Fitting an antibody to an ArsR family transcriptional regulator

The site on this ArsR family transcriptional regulator from Actinomycetota posed a problem of mixed chemistry. Its helices and strands placed acidic and basic side chains beside exposed hydrocarbon. Covering hydrocarbon is generally favorable, but covering a charge strips away its water, a cost that a binder must repay with a well-placed polar partner.

Target sequence: MSRTLATIECAPASSAQLMSAAEAELLANLLKALADPVRLRLLRLVAESPGTTACGCHLPAALGISQPTLSHHLKKLIDAGLLIREQRGRWAHYRLASTSLDPVQGLLDTCR

Starting antibody Fv: VH: QVQLQQSGPRLVRPSQTLSLTCAISGDSITSDFVSWSWIRQSPSRGLEWLGRTLYNDEWINDYAVSVKSRITVNPDTSRNQFTLQLNSVTPEDTALYYCARFDFDTHAFGIWGQGTLVTVSS VL: QSALTQPASVSGSPGQSITISCTGTSSIGGFLRFVSWYQQHPDKAPKVLLYEVSKRPSGVSSRFSGSKSGNTASLTISGLQAEDQADYHCSSRLFGGLVVFGGGTKLTVL

Folding the sequences together gives this model.
């Protein structure tokens, strides 16, 4: 009796619980957009601003970054659907897209 | 006013590469807060987004899963244009091809090219 | 592959209101805040009618309105006119720069 038996097996989970490839791709892209210290600080700053909206004029100083660096990260957050850019006179304003994080919230709720 | 002008062959043989060009006037291919897409339309599939390119300190490309293994979208800043290359075409790639500008301020395609009908057959 | 479902056709008489639905799966329902609508007449490129659910570009008639509820966005055309006979497409941007279109709806004006 020297043969080692597999004692832990991948028990078949209910196949109805598997996240679709399309849903997984969408969620992964959202998480990649969040996976940056500057973008996390930027997103939180916008979310905590009055009306969940921040003027682009104040963001470089508030974050301690250059305007080109700010523009780079803003484009990534907007392209991910997490912020909305609105031109208001000579300055753009950035507003939180409030339901855009619901998929992340749903995943985290499942993992509790 | 911004205009998108398409060019390229209208007949392509199976297994060859479909190649189309979209020339931009009245805007720059490196403009902030826009991206540049290829979209096709067929009776069986309707409108189908294929891919995009955009500039954010470097060129970023994203492609639909359905064509990701065969597609390339190439920007050309010197000519202010972008191209579609779709490799290994079959008759199912017969479609009306559009280029379009996606505007981040609206999250919509506000400007479209005139369309190019490409037939894939022997 | 379309993650947005539209009816294949709708019809209405001049002067009536009609509504075209665009339904996403639960995983993309949050992206419907970015839904846009396009009108396409035969042999023409699509033209944006609405963006961000209900916003109209300059030059688009106020007869076109939009809404969303849950996982469904809707385009409503009031005071239907013969020139409204066209194909109508919904679209939404997703994460990662991806875009999806609905299957399209052919509107017939009776």
């Amino acid at each position: 009796m020297s043969r080692t038996l597999a004692t832990i097996e991948c028990a078949p989970a209910s196949s109805a619980q598997l996240m679709s490839a399309a849903e997984a791709e969408l969620l992964a892209n959202l998480l990649k957009a969040l996976a940056d210290p500057v973008r996390l600080r930027l997103l939180r700053l916008v979310a905590e601003s009055p009306g969940t909206t921040a003027c682009g004029c104040h963001l470089p100083a508030a974050l301690g970054i250059s305007q080109p660096t700010l523009s780079h990260h803003l484009k990534k957050l907007i392209d991910a659907g997490l912020l909305i850019r609105e031109q208001r006179g000579r300055w753009a304003h950035y507003r939180l897209a409030s339901t855009s994080l619901d998929p992340v919230q749903g995943l985290l709720d499942t993992c509790r | 006013q911004v205009q998108l002008q398409q060019s390229g062959p209208r007949l392509v043989r199976p297994s060859q590469t479909l190649s189309l060009t979209c020339a931009i006037s009245g805007d720059s291919i490196t403009s902030d807060f826009v991206s540049w897409s290829w979209i096709r339309q067929s009776p069986s599939r309707g409108l189908e987004w294929l891919g995009r390119t955009l500039y954010n300190d470097e060129w970023i490309n994203d492609y639909a899963v359905s064509v990701k293994s065969r597609i390339t979208v190439n920007p050309d800043t010197s000519r202010n244009q972008f191209t579609l290359q779709l490799n290994s075409v079959t008759p199912e790639d017969t479609a009306l091809y559009y280029c379009a500008r996606f505007d981040f301020d609206t999250h919509a395609f506000g400007i479209w090219g005139q369309g190019t009908l490409v037939t894939v057959s022997s | 592959q379309s993650a947005l479902t539209q009816p294949a056709s709708v019809s209405g008489s001049p002067g009536q209101s009609i509504t075209i639905s665009c339904t996403g799966t639960s995983s993309i329902g949050g992206f419907l805040r970015f839904v846009s609508w396009y009108q396409q007449h035969p042999d023409k490129a699509p033209k944006v009618l609405l963006y961000e659910v209900s916003k109209r570009p300059s030059g688009v008639s106020s007869r076109f309105s939009g809404s969303k509820s849950g996982n469904t966005a809707s385009l409503t055309i009031s005071g239907l006119q013969a020139e409204d006979q066209a194909d109508y497409h919904c679209s939404s941007r997703l994460f990662g720069g991806l875009v999806v279109f609905g299957g399209g709806t052919k509107l017939t004006v009776l």

All structures and binding outcomes described here were computational estimates, and none was measured. The prefixes H: and L: mark the binder's heavy and light chains, numbered sequentially rather than by an antibody convention. Residues without a prefix, such as H72 or L26, belong to the target. Each candidate was made from the running best, initially the starting design.

1. The first candidate combined H:D32W and H:F104A. In CDR-H1, H:D32 had formed a salt bridge with K75, while H:F104 in CDR-H3 had rested against I78 and D79. The pair made predicted binding far worse, and the starting design was kept. No reliable bound arrangement emerged. Losing a charge pair and a hydrophobic contact together was a plausible cause, but their shares could not be separated.

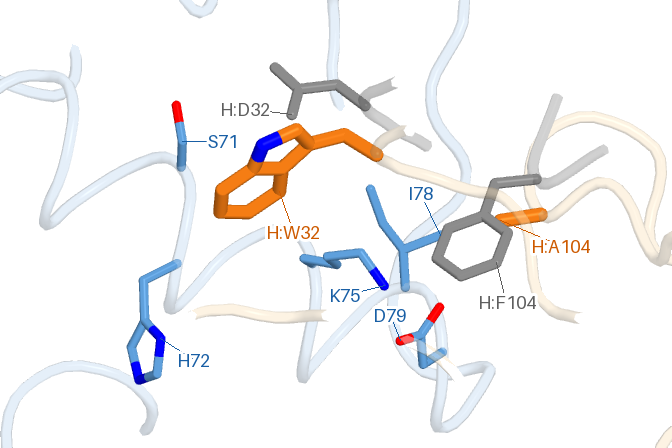
H:D32W and H:F104A are shown with old side chains in gray, new ones in orange, and target residues S71, H72, K75, I78 and D79 in blue. Here and below, any dashes link polar atoms that lie close in one sampled model; the discussion ignores those that don't recur across predictions.

2. H:F33W and L:F95Y exchanged one aromatic ring for another. H:F33 in CDR-H1 had touched K75, I78 and R85, and L:F95 in CDR-L3 had touched L26, L30 and A80. With both applied, binding was expected to stay about the same, and neither was kept. The tryptophan added S71 and L74, while the tyrosine lay against L26 and N29. Losses elsewhere, including the contact of H:F104 with I78, may have offset any gain.

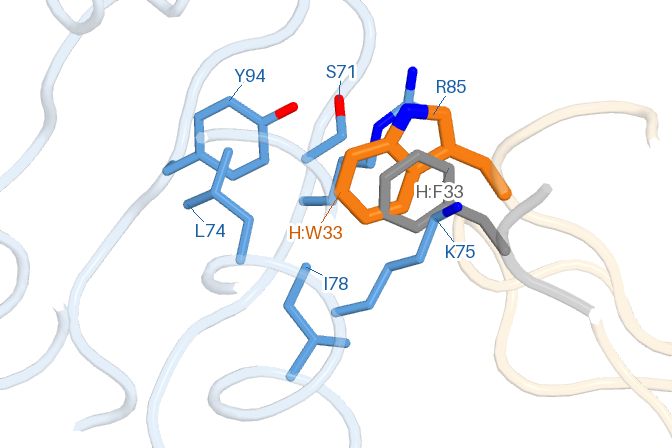
H:F33W is shown among target residues S71, L74, K75, I78 and R85.

3. H:F33S removed the ring lying against K75, I78 and R85, and H:R52H replaced the CDR-H2 arginine paired with D79. The binder bearing both was predicted to hold the target far less well than the running best and was dropped. It could not be placed with confidence. Serine offers little packing surface, and histidine is shorter than arginine and mostly neutral, so either could have been responsible.

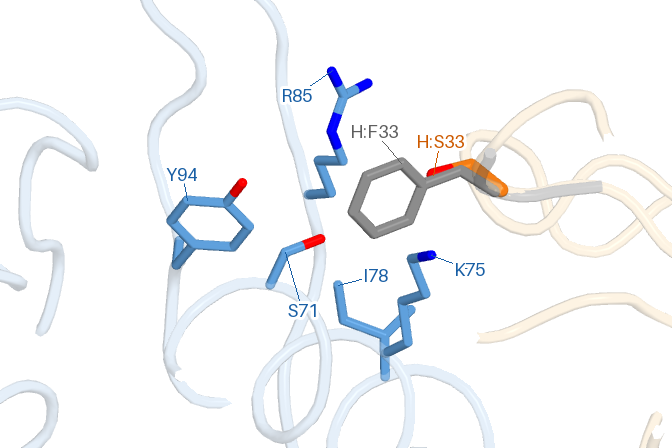
H:F33S is laid onto the earlier design's pose, near target residues K75, I78 and R85.

4. L:F31Y added a hydroxyl to a CDR-L1 ring that had only grazed A80. According to the prediction, this variant bound better, and it became the running best. L:Y31 formed a hydrogen bond with D102, and L:I28 settled against E23, L26 and L27. Meanwhile L:S27 left E23, and L:R93 lost its bond to the I78 backbone. The benefit may have come from the loop's rearrangement in this setting as much as from the new bond.

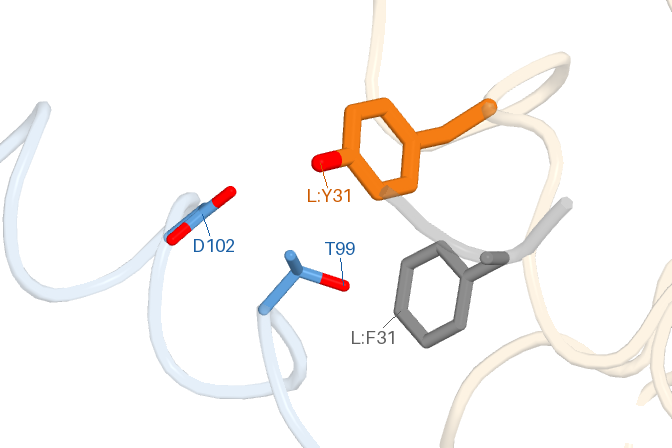
L:F31Y is shown near target residues T99 and D102, with the old binder laid onto the new pose.

5. H:R52H, now alone, replaced the arginine that formed a salt bridge with D79. It made computed binding far worse and was rejected. No dependable complex was obtained. Histidine probably lacked both the reach and the steady positive charge needed to pair with that aspartate.

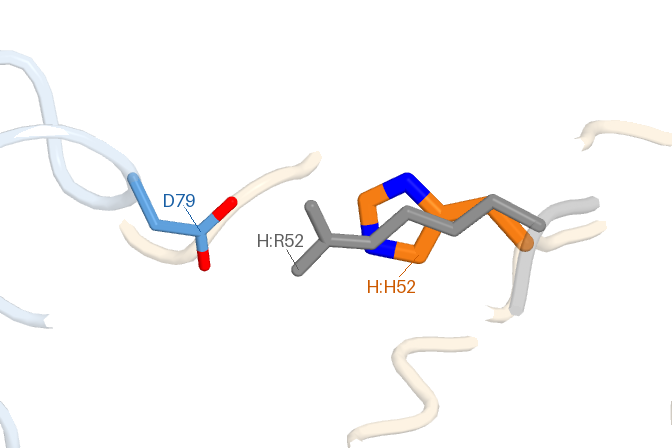
H:R52H is shown beside target residue D79.

6. H:D57Y put an aromatic ring in CDR-H2 where aspartate had made a hydrogen bond with H72. With this substitution, binding was expected to weaken, so the aspartate stayed. The tyrosine lay against P68 and H72 and bonded to T69, but L:Y31 lost D102, and L:I28 lost L27 and P103. A local gain seemed to have been paid for across the interface.

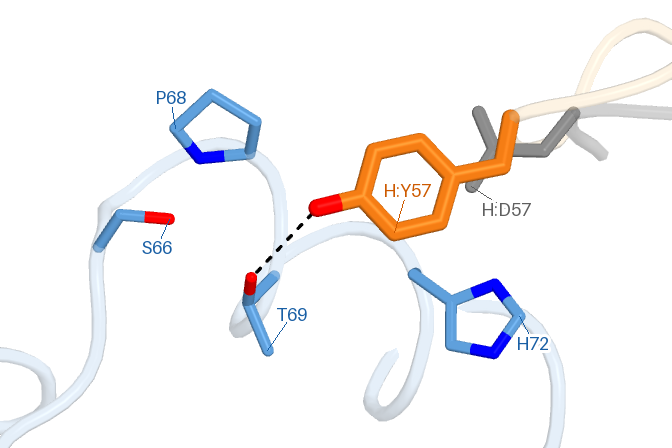
H:D57Y is shown with target residues S66, P68, T69 and H72.

7. L:R33Y replaced a CDR-L1 arginine that donated a hydrogen bond to the A80 backbone. The binder bearing it was predicted to stick about as well as the running best, which was retained. The tyrosine touched A97, and L:Y31, L:L94 and L:F95 gained packing, while L:I28 withdrew from E23, L26 and L27. The exchange appeared roughly even.

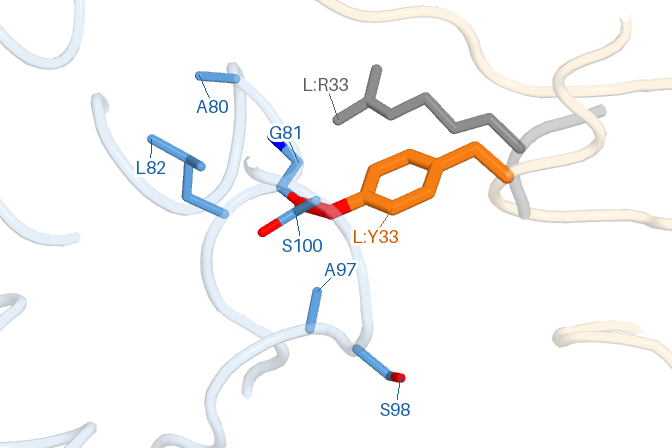
L:R33Y is shown near target residues A80, G81, A97 and S100.

8. H:R52L and L:F34L introduced leucine in both chains. H:R52 had paired with D79, and L:F34 in CDR-L1 had covered G81, I84 and A97. The prediction put this variant far below the running best, and it was discarded. Its position on the target was uncertain. Leucine can supply neither a charge nor a flat aromatic face, although the pair did not reveal what L:F34L would do alone.

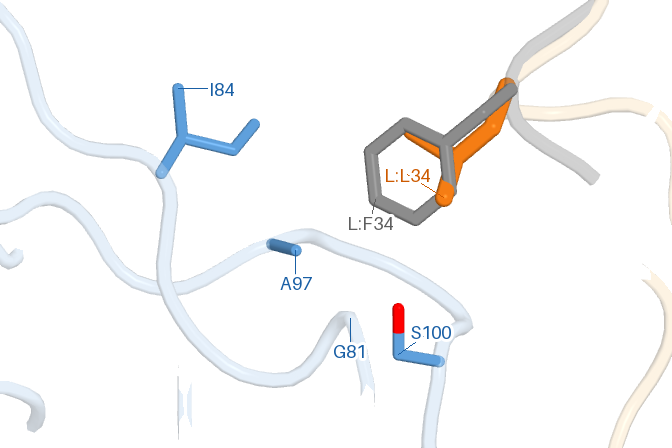
L:F34L is laid onto the earlier design's pose, beside target residues G81, I84, A97 and S100.

9. H:D32Y replaced the aspartate that lay against K75 and paired with its charge. The substitution made modelled binding far worse and was not kept. No trustworthy arrangement was found. As with tryptophan in candidate 1, a bulky neutral ring probably could not stand in for a small carboxylate, and here no second substitution shared the blame.

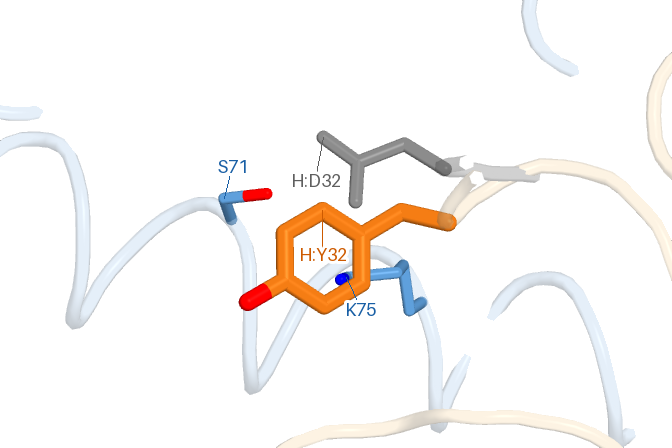
H:D32Y is laid onto the earlier design's pose, next to target residues S71 and K75.

10. H:F33T placed a small, branched, polar residue where phenylalanine had spanned K75, I78 and R85. When it was applied, the predicted hold on the target weakened greatly, and phenylalanine was retained. The binding geometry was left unresolved. Since tryptophan had been tolerated in one pair and the pair containing serine had fared badly, the position seemed to need a broad ring.

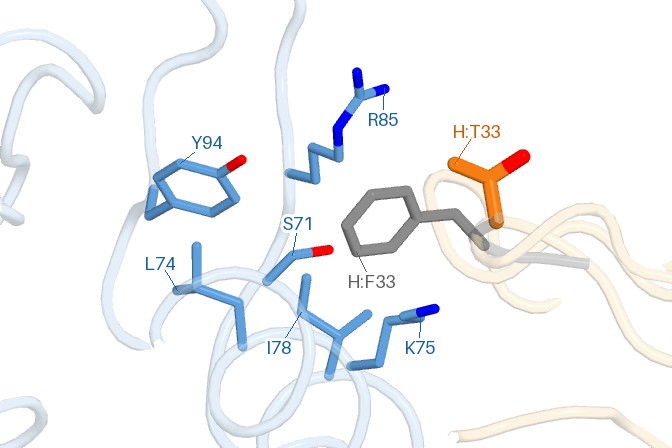
H:F33T is laid onto the earlier design's pose, among target residues L74, K75, I78 and R85.

11. H:D105F exchanged the CDR-H3 aspartate that formed a salt bridge with R85 for a hydrophobic ring. The resulting binder was computed to stick far worse than the running best and was set aside. No convincing complex was available to inspect. The likely cost was leaving R85 without its counter-charge, perhaps with added crowding.

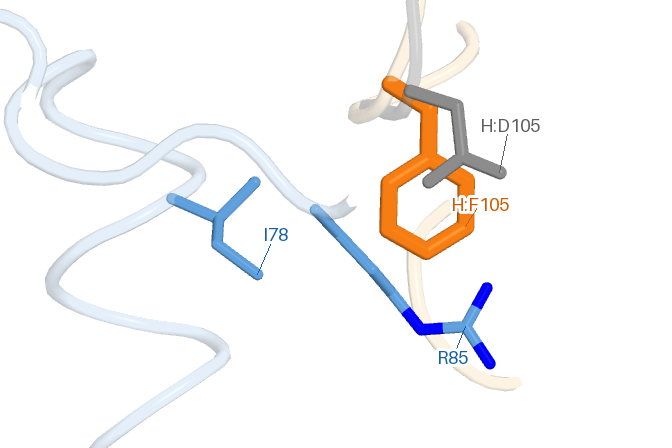
H:D105F is shown beside target residues I78 and R85.

12. L:F34Y added a hydroxyl to the ring covering G81, I84 and A97. According to the prediction, the variant bound far worse, so the running best stood. It had no well-defined placement, and contacts could not explain the size of the loss. One possibility was that this close-fitting patch offered a hydroxyl neither room nor a partner.

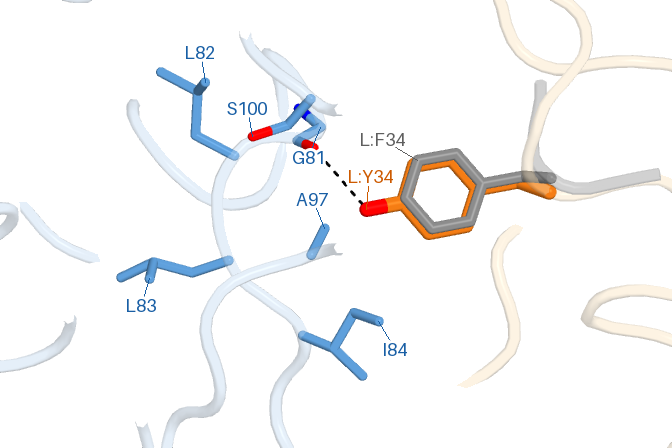
L:F34Y is shown with target residues G81, L82, L83, I84 and A97.

13. L:R33L and L:F95G came together. The arginine had bonded to the A80 backbone, and the phenylalanine had leaned on L30 and P103. The pair improved predicted binding, and both were carried forward. L:L33 only brushed L26, the L:G95 backbone formed a hydrogen bond with N29, and L:Y31 gained P103 as L:I28 left E23, L26 and L27. Smaller side chains may have let the loops settle differently, but neither substitution could be credited alone.

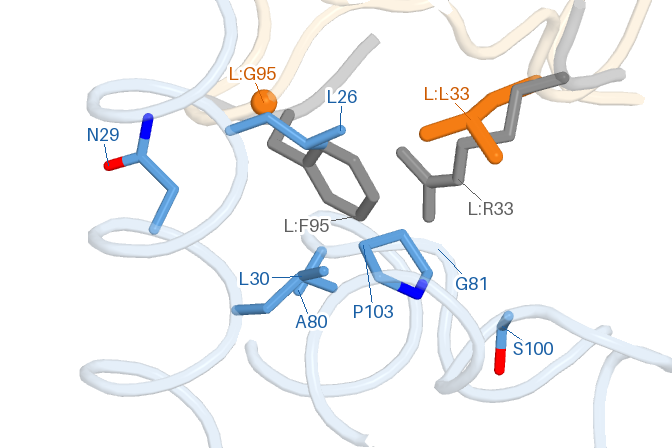
L:F95G and L:R33L are shown near target residues L26, N29, L30, A80 and P103.

14. L:R93Y replaced a CDR-L3 arginine that held D79 through a salt bridge and a hydrogen bond to its backbone. With tyrosine there, binding was expected to strengthen greatly, and this became the running best. L:Y93 lay against D79 and made hydrogen bonds to both its side chain and its backbone. H:F104 gained K75, L:L33 gained S100, and H:H107 traded packing on I78 for a bond to its backbone, although L:K55 lost a salt bridge with E86. With H:R52 already supplying a counter-charge, D79 may have been better served by a neutral partner that could both pack and bond.

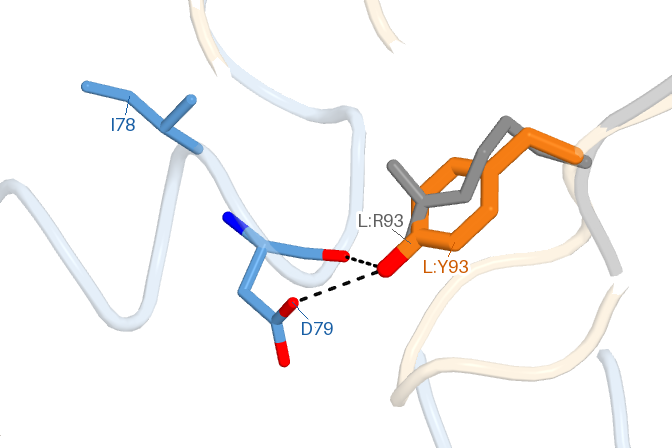
L:R93Y is shown beside target residues I78 and D79.

15. L:Y31F restored the original residue where tyrosine now rested on L26 and P103. The binder bearing it was predicted to stick about as well as the running best, so tyrosine stayed. Phenylalanine touched the same residues. The bond to D102 was already absent from the running best, which suggested that the advantage in candidate 4 had depended on the surrounding residues.

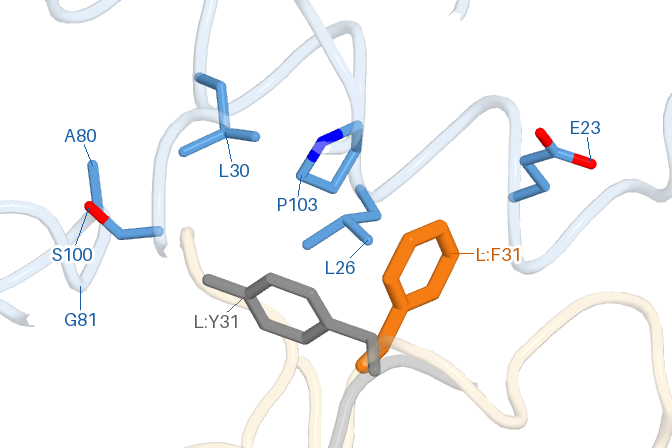
L:Y31F is shown among target residues E23, L26, L30 and P103.

16. L:G96H added a side chain to a CDR-L3 glycine whose backbone bonded to that of D79. According to the prediction, the variant bound much like the running best, and it was not adopted. The backbone bond survived, and histidine touched N29. Gains elsewhere, including the salt bridge between L:K55 and E86, may have balanced the loss of the L:G95 bond to N29 and the L:I28 contact with A22.

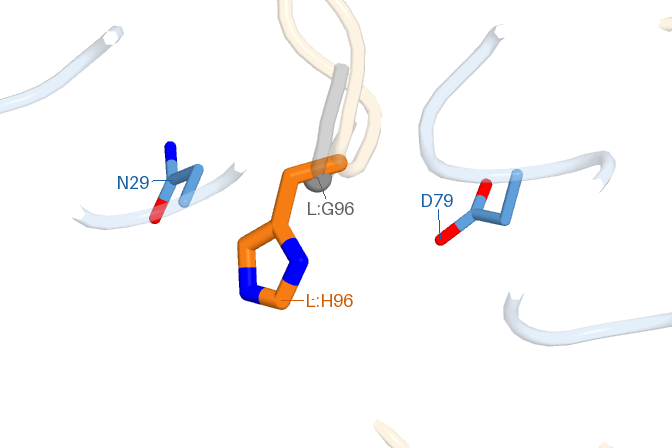
L:G96H is shown with target residues N29 and D79.

17. L:G96A added only a methyl group to the same glycine, the backbone partner of D79. It left computed binding essentially unchanged, and glycine remained. Alanine kept the backbone bond and touched N29, while L:L98 reached E25. Because glycine, alanine and histidine fared alike, this position appeared to act mainly through its backbone.

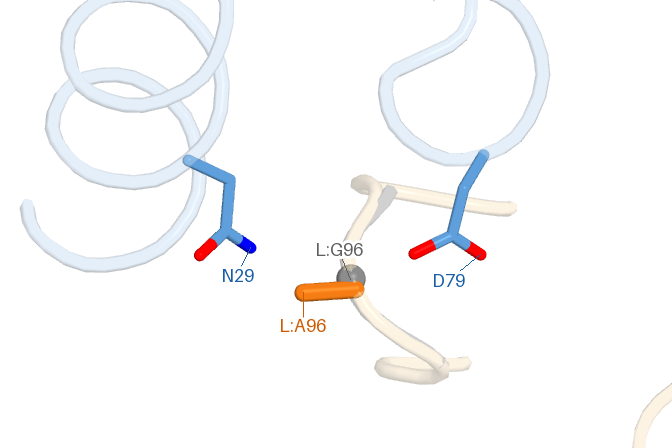
L:G96A is shown with target residues N29 and D79.

The best design overall was candidate 14, which carried L:F31Y, L:R33L, L:R93Y and L:F95G with an unchanged heavy chain. Its interface was modelled with confidence, and it was predicted to bind far better than the starting design.

Final sequence: VH: QVQLQQSGPRLVRPSQTLSLTCAISGDSITSDFVSWSWIRQSPSRGLEWLGRTLYNDEWINDYAVSVKSRITVNPDTSRNQFTLQLNSVTPEDTALYYCARFDFDTHAFGIWGQGTLVTVSS VL: QSALTQPASVSGSPGQSITISCTGTSSIGGYLLFVSWYQQHPDKAPKVLLYEVSKRPSGVSSRFSGSKSGNTASLTISGLQAEDQADYHCSSYLGGGLVVFGGGTKLTVL

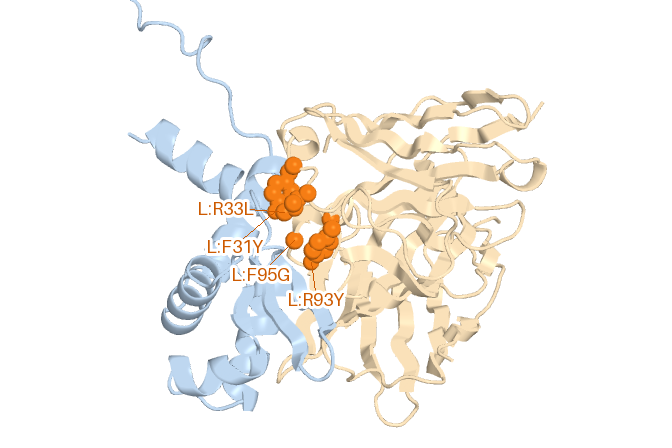
The final complex is shown with the target in pale blue, the binder in pale orange, and side chains that differ from the start as orange spheres.

The predictions favored a binder that matched the charges around I78 and covered the hydrocarbon between them. That meant aspartates at H:32 and H:105 facing K75 and R85, arginine at H:52 facing D79, and a large aromatic ring at H:33. H:F104 also covered this patch, though it was never changed alone. At the edge, aspartate was preferred to tyrosine at H:57, beside H72.

In the light chain, the predictions favored phenylalanine at L:34 against G81 and I84, and tyrosine at L:93 to pack against D79 and bond with it. Leucine at L:33 and glycine at L:95 helped as a pair. In the final setting, L:31 accepted either phenylalanine or tyrosine over L26 and P103, and L:96 tolerated each residue tried. The changes to avoid were removing the heavy chain's salt bridges, shrinking H:F33 and adding a hydroxyl to L:F34.